Q: What are the two sequences?

A: The target is a GxxExxY protein from a Euryarchaeota archaeon: MDRALSNTCDIIYELACEVNEELHYQYHSSMEESFQSALSSELRGKRFVFHSESVIELHYKGFPVKESKPDYIIMPGGPNKFEHNIVVEVKHLATPGLDKNRIQLFTYLNSGPTNNNPLTKSLRYGILLIWPALKNPTMSDDGRFAELSKPVPKPIMEIWRSTNTTKRTRFELLKSWE

The starting design is a 63-residue minibinder: DDDRADAIQALKNFIRMLLFGSAADSSAVTVEDLEEAFRRKGSRYPRDVENLLEQLVDFEEEE

Structure prediction before any mutation:
Amino acid sequence: MDRALSNTCDIIYELACEVNEELHYQYHSSMEESFQSALSSELRGKRFVFHSESVIELHYKGFPVKESKPDYIIMPGGPNKFEHNIVVEVKHLATPGLDKNRIQLFTYLNSGPTNNNPLTKSLRYGILLIWPALKNPTMSDDGRFAELSKPVPKPIMEIWRSTNTTKRTRFELLKSWE
Amino acid sequence: DDDRADAIQALKNFIRMLLFGSAADSSAVTVEDLEEAFRRKGSRYPRDVENLLEQLVDFEEEE
């Protein structure tokens, strides 16, 4: 795995862990905007160049037919020495590794032939970031006290690469964090 | 810091790519140049340009 990519992913995962430590029990999973705003603030503080509203276009014979917005595009610049854009898909799920969690990321990585947006048309690297589900509190034997579980569960992160081997796109898992 | 300066230059290059089709266009060097170019000619991707300009301004306004 490319060293610059590995270093960038390590930094992103560390920031995700910091956000999760602060917000896990303070915000319900339905508060996705709070986690995304906090992660964006951390990325900006580290001087990452990224876009959280960039559009992936699909065209059919020159006509636009669909637009999708990935959660982030991490671009070269600042502490990120990797020379390719990295799309990030964020999920609030309890079960890492499910194929459903990866499908949207793979569609972004497969969009290049029909996408004219210069920021998103050459995506070959993608991060899946999964915020952990809330854990049930631990109840005392007499049911009079409850405690939030410690330590806080960590987010799961995966870095994928798309490649063409024949007439199809393949996806390779490069590394996971837990 | 070095990461801030690198991020500023990267943002300018991406904005130039969106406005002019090439990051190497030296005629728009400053934030003000890029803002004027966007006002004058617009962009096919105006939301992307606006977002990158906001980030650029935020970094330039830091101590």

Q: Where do they meet?

A: The binder's first and third helices cover a target strand, V49 to S52, along with nearby R44 and R47 and the loops around G78 and P118. All structures and binding effects here are computed, and none is measured.

Q: The first candidate changes the binder's D to H at position 6, L to Y at 18, R to G at 47 and L to T at 52. The originals touch the target's G78 and K81, P118, E67, and H51, respectively. Is it predicted to be the better binder?

A: No, far worse. No reliable complex emerges, and the blame cannot be divided among the replacements.

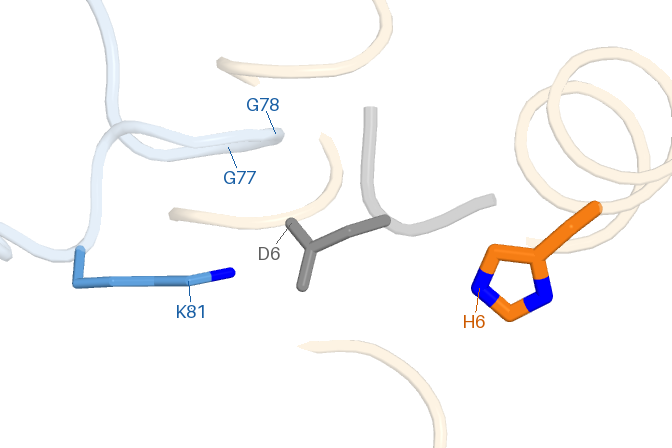
D to H at 6, overlaid on the incumbent's pose near target G78 and K81, with the old side chain gray, the new orange and the target blue. Only one of the repeated predictions is pictured each time, with dashes for its possible hydrogen bonds; the text counts only contacts that most of the models share.

Q: Take L to I at 18, Y to M at 45, R to Y at 47 and E to F at 62. Binder L18 meets target P118, Y45 hydrogen-bonds to the target backbone at N116 and N117, and the charged residues pair with target E67 and R47. Does this bind less well than the incumbent?

A: Yes, far less well by prediction, with no dependable placement. Losing those polar links could contribute, but none is tested alone.

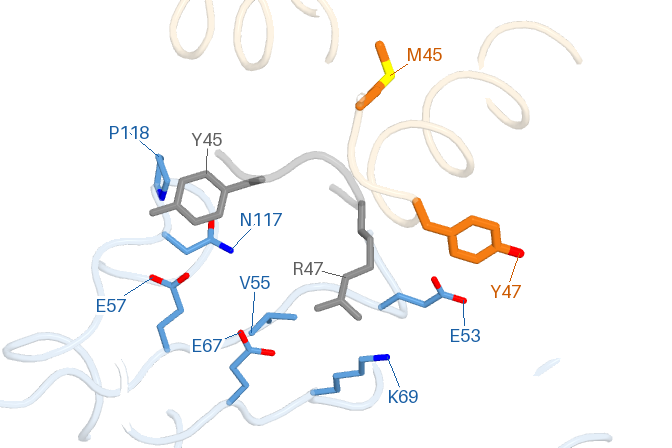
Y to M at 45 and R to Y at 47, overlaid near target E67, N117 and P118.

Q: D to A at position 6 replaces a side chain that forms a salt bridge with target K81 and hydrogen-bonds to the G78 backbone. Beneficial, detrimental or neutral?

A: Neutral in the prediction, so the incumbent stays. Alanine only grazes target G77 and G78, suggesting those bonds are dispensable.

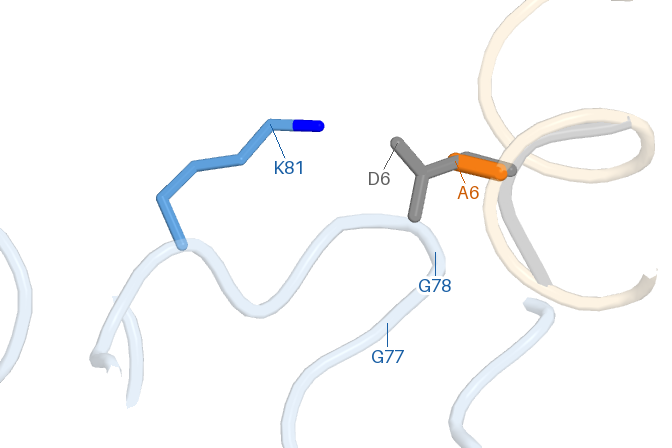
D to A at 6 beside target G77, G78 and K81.

Q: Does L to S at position 18, where leucine rests against target P118, cost any binding?

A: Yes, the predicted loss is large, and the pose becomes uncertain. Small, polar serine probably cannot cover the proline ring as leucine does, though leucine may also support the binder's fold.

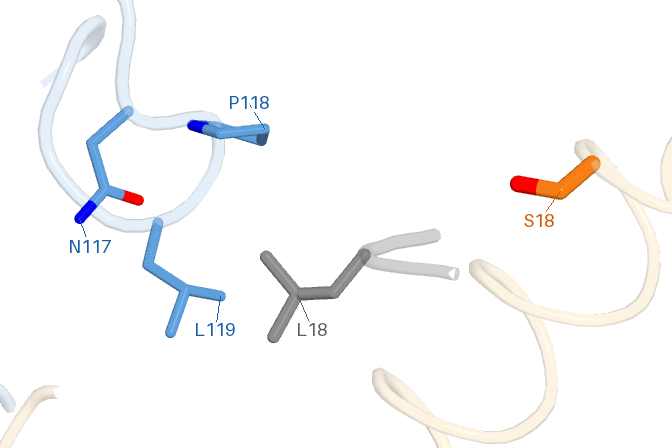
L to S at 18, overlaid near target P118 and L119.

Q: Consider D to Y at 3, D to Q at 48, N to Y at 51 and Q to N at 55. Binder D3 touches target R47, G78 and P79; D48 hydrogen-bonds to target H51 and N117; N51 leans on that histidine; and Q55 bonds to the target's F50 backbone. Is this predicted to be better?

A: No, much worse, without a credible pose. Shorter asparagine might not reach the strand, but any replacement could be responsible.

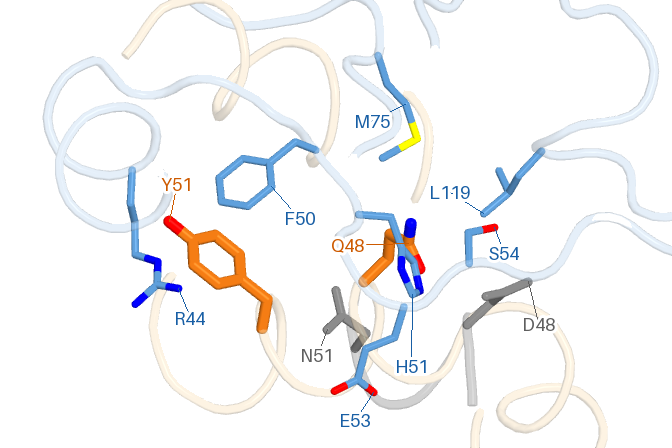
D to Q at 48 and N to Y at 51, overlaid near target H51 and S54.

Q: What about Y to F at 45, N to K at 51, Q to R at 55 and E to K at 62? The originals meet the target's N116 to P118 loop, H51, F50 and R47, respectively. Does this bind less well?

A: Yes, predicted binding falls sharply and no position is convincing. Added positive charge near the target's arginines is one plausible cause, and the missing tyrosine hydroxyl another.

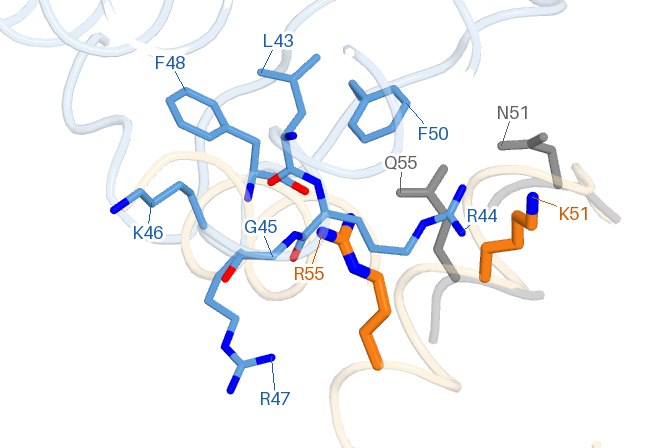
Q to R at 55 and N to K at 51, overlaid near target R44, R47 and F50.

Q: F to Y at position 59 alters a ring lying against target R44 and R47. Which label fits?

A: Beneficial, as predicted, and it becomes the incumbent. Tyrosine keeps both contacts and hydrogen-bonds to the target's F48 backbone, so its hydroxyl likely explains the gain. Elsewhere, binder D3 pairs with target K81, while binder D1 loses its salt bridge to target R47.

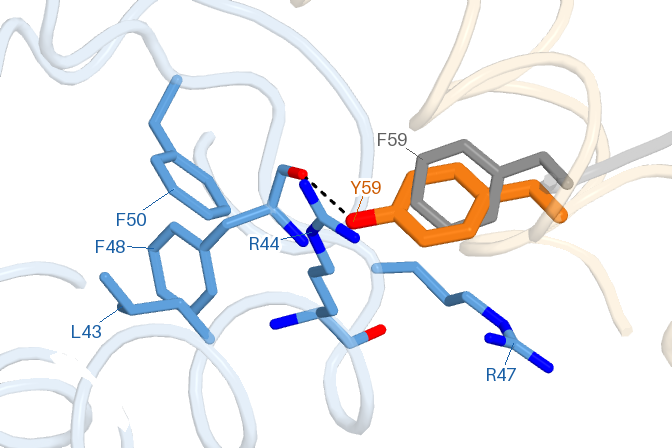
F to Y at 59 among target R44, R47 and F48.

Q: Does D to M at position 48 cost anything? The aspartate hydrogen-bonds to target H51, S54 and N117.

A: No, predicted binding holds, and the incumbent stays. Methionine loses those bonds but still lies against target H51 and L119, so nonpolar contact may compensate.

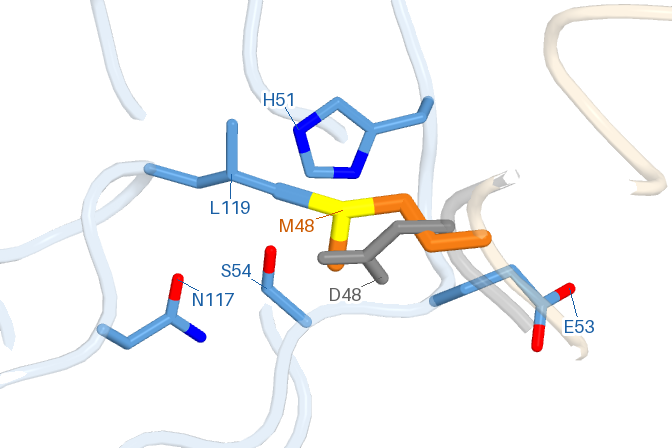
D to M at 48 beside target H51, N117 and L119.

Q: Take N to Q at 51, which touches target H51, with E to D at 54, which pairs with target R44. Is this predicted to be better?

A: Yes, and both carry forward. Aspartate keeps the salt bridge, while the longer glutamine adds a hydrogen bond to the target's S52 backbone. That reach is a likely reason, though the replacements are not separated.

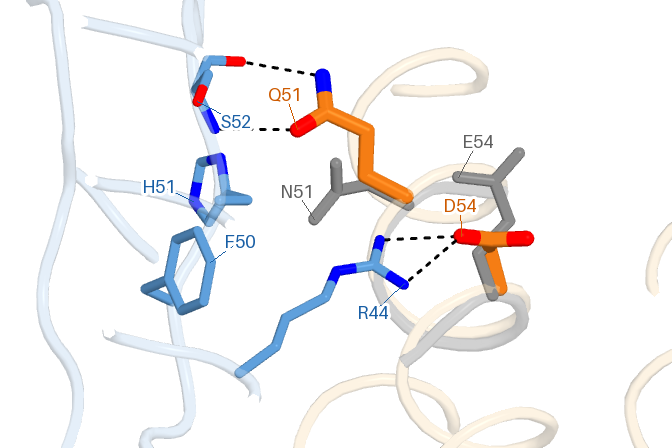
N to Q at 51 and E to D at 54 beside target R44, H51 and S52.

Q: Q to L at 51 and Y to Q at 59 replace residues bonded to the target backbone at S52 and F48. Does this bind less well?

A: Yes, the prediction is far worse, with no trustworthy pose. Leucine's side chain cannot hydrogen-bond and glutamine lacks the ring; either could matter.

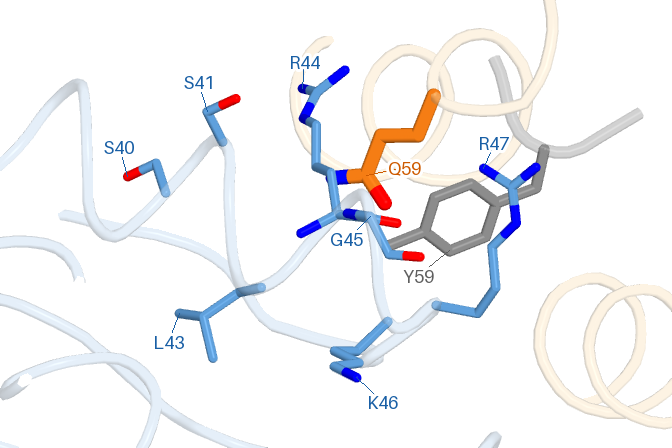
Y to Q at 59, overlaid near target R44 and R47.

Q: Consider A to E at 5, F to N at 14, R to E at 44 and L to S at 52. Binder A5 has no lasting contact and binder R44 just brushes target N116. F14 covers target V49, M75, P76 and L119, and L52 meets target H51 and M75. Beneficial, detrimental or neutral?

A: Beneficial by prediction, and all four join the incumbent. Serine hydrogen-bonds to target H51, asparagine retains only target L119, and neither glutamate makes steady contact. Binder D48 gains a backbone hydrogen bond with target H51, and E62 pairs with target R47. Polar contacts or extra negative charge may offset the lost hydrophobic surface, but no single replacement earns the credit.

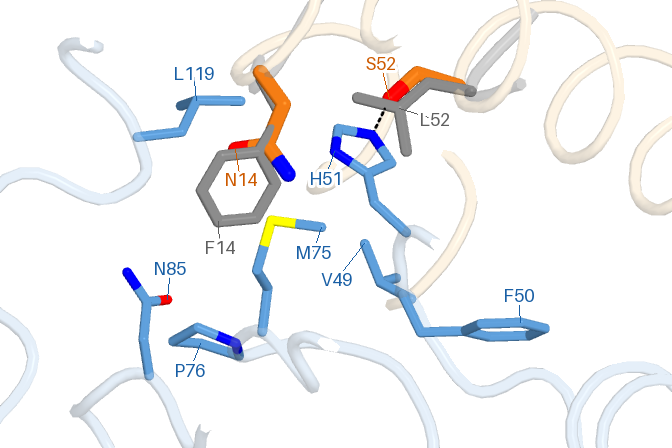
F to N at 14 and L to S at 52 near target H51, M75 and L119.

Q: Does K to Y at position 41, a second-helix residue with no lasting target contact, cost anything?

A: Yes, predicted binding drops greatly and the pose is unresolved. The contacts do not explain this.

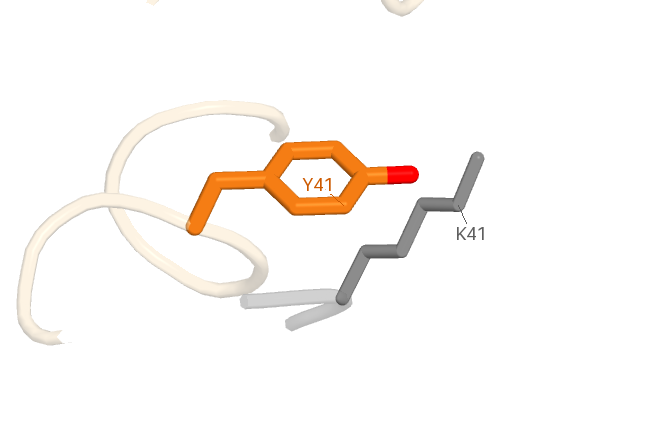
K to Y at 41, overlaid on the incumbent's pose, with no target residue close enough to draw.

Q: Take Q to V at 51, which meets target H51 and S52, with E to N at 63, which has no steady partner. Is this predicted to be better?

A: No, far worse, with no reliable placement. Suspicion falls on valine, which is short, nonpolar and poorly suited to helices, but it is not isolated.

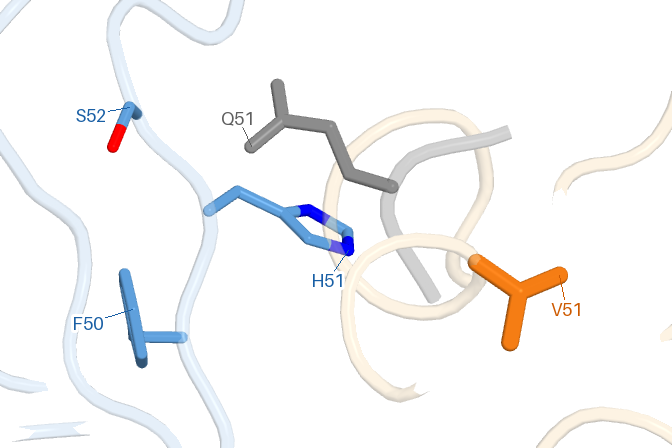
Q to V at 51, overlaid near target H51 and S52.

Q: D to N at 6 alters the partner of target G78 and K81, and N to G at 14 that of target L119. Does this bind less well?

A: Yes, much less well in the model, which finds no convincing complex. Position 6 accepts alanine in an earlier design, so glycine loosening the first helix is the likelier, though unproven, cause.

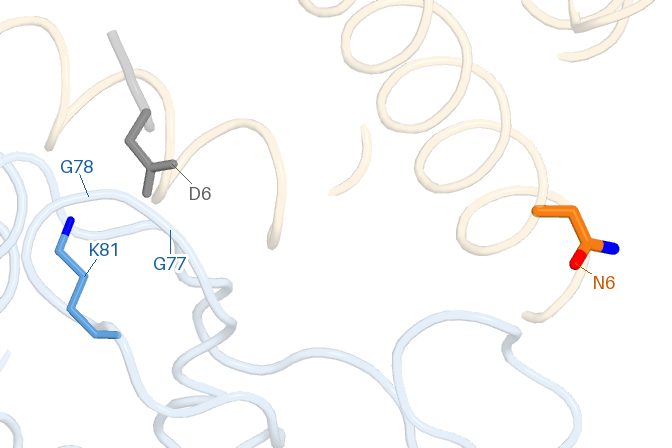
D to N at 6, overlaid near target G78 and K81.

Q: Consider D to P at 3, A to I at 7, L to A at 11 and Y to F at 59. The originals touch the target's G78, P79 and K81; R47; V49; and R44, R47 and F48, respectively. Which label fits?

A: Detrimental, strongly so in the prediction, with no dependable pose. This undoes the favorable tyrosine, but the first-helix replacements may also disturb the fit.

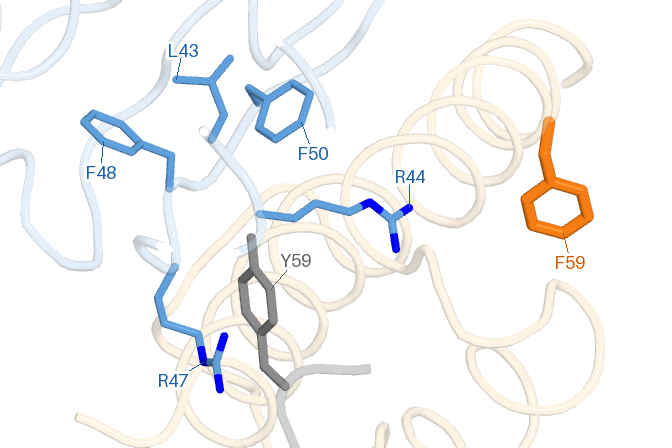
Y to F at 59, overlaid near target R44, R47 and F48.

Q: Does Q to I at position 51, where glutamine touches target H51 and bonds to the S52 backbone, cost anything?

A: Yes, the predicted loss is large and no pose is credible. Since the starting asparagine supports a complex without that bond, isoleucine's branched, nonpolar shape is probably part of the problem.

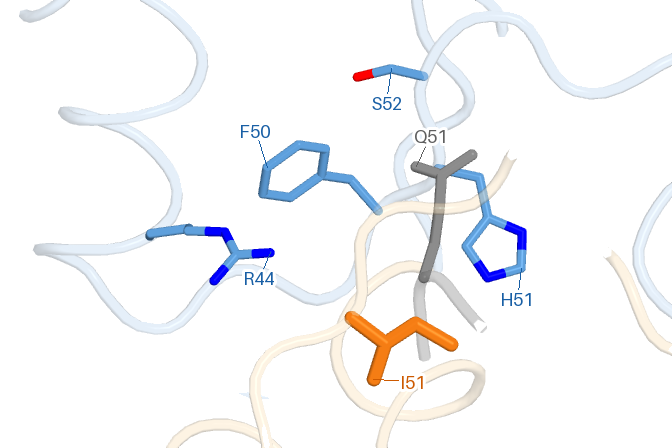
Q to I at 51, overlaid near target F50, H51 and S52.

Q: Take D to S at 48, which engages target H51, S54 and N117, with Y to M at 59, which engages target R44, R47 and F48. Is this predicted to be better?

A: No, worse. Serine retains only the backbone hydrogen bond with target H51, and methionine touches only target R47. Both lose contacts, though the earlier tolerance at 48 points toward the missing tyrosine.

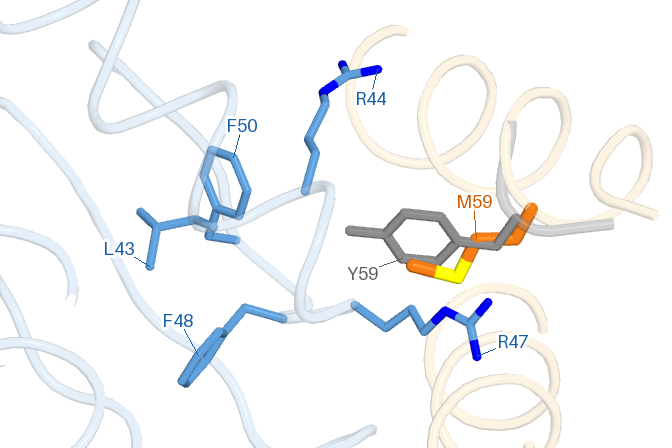
Y to M at 59 beside target R44, R47 and F48.

Q: Which design is best overall?

A: The incumbent with binder residues E5, N14, E44, Q51, S52, D54 and Y59, predicted to bind far better than the start: DDDREDAIQALKNNIRMLLFGSAADSSAVTVEDLEEAFRRKGSEYPRDVEQSLDQLVDYEEEE

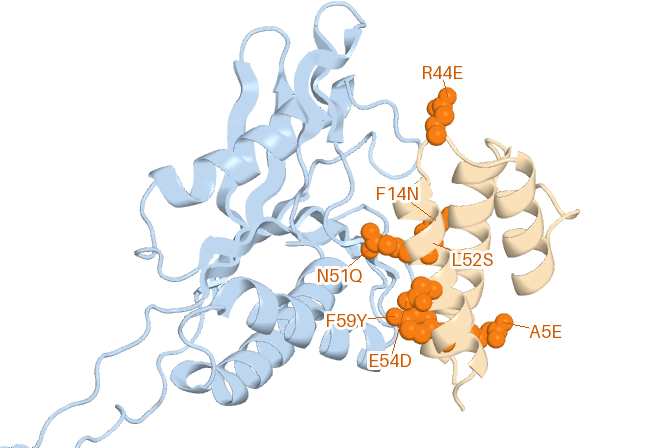
The final complex, with the target pale blue, the binder pale orange and side chains changed from the start as orange spheres.

Q: What does this target want from a binder?

A: The predictions favor polar groups that reach its exposed backbone: tyrosine at binder position 59 for target F48, and glutamine at 51 for target S52. They also favor leucine at 18 against target P118. The best design hydrogen-bonds through its Y45, S52 and Q55 and sets acidic residues at 54, 58 and 62 against target R44 and R47, although none of these is tested alone.

Binder positions 6 and 48 look more forgiving, accepting alanine and methionine respectively, and 14 need not be aromatic in the best design. The predictions argue against serine at 18, branched nonpolar residues at 51, tyrosine at 41 and, less certainly, extra positive charge along the third helix.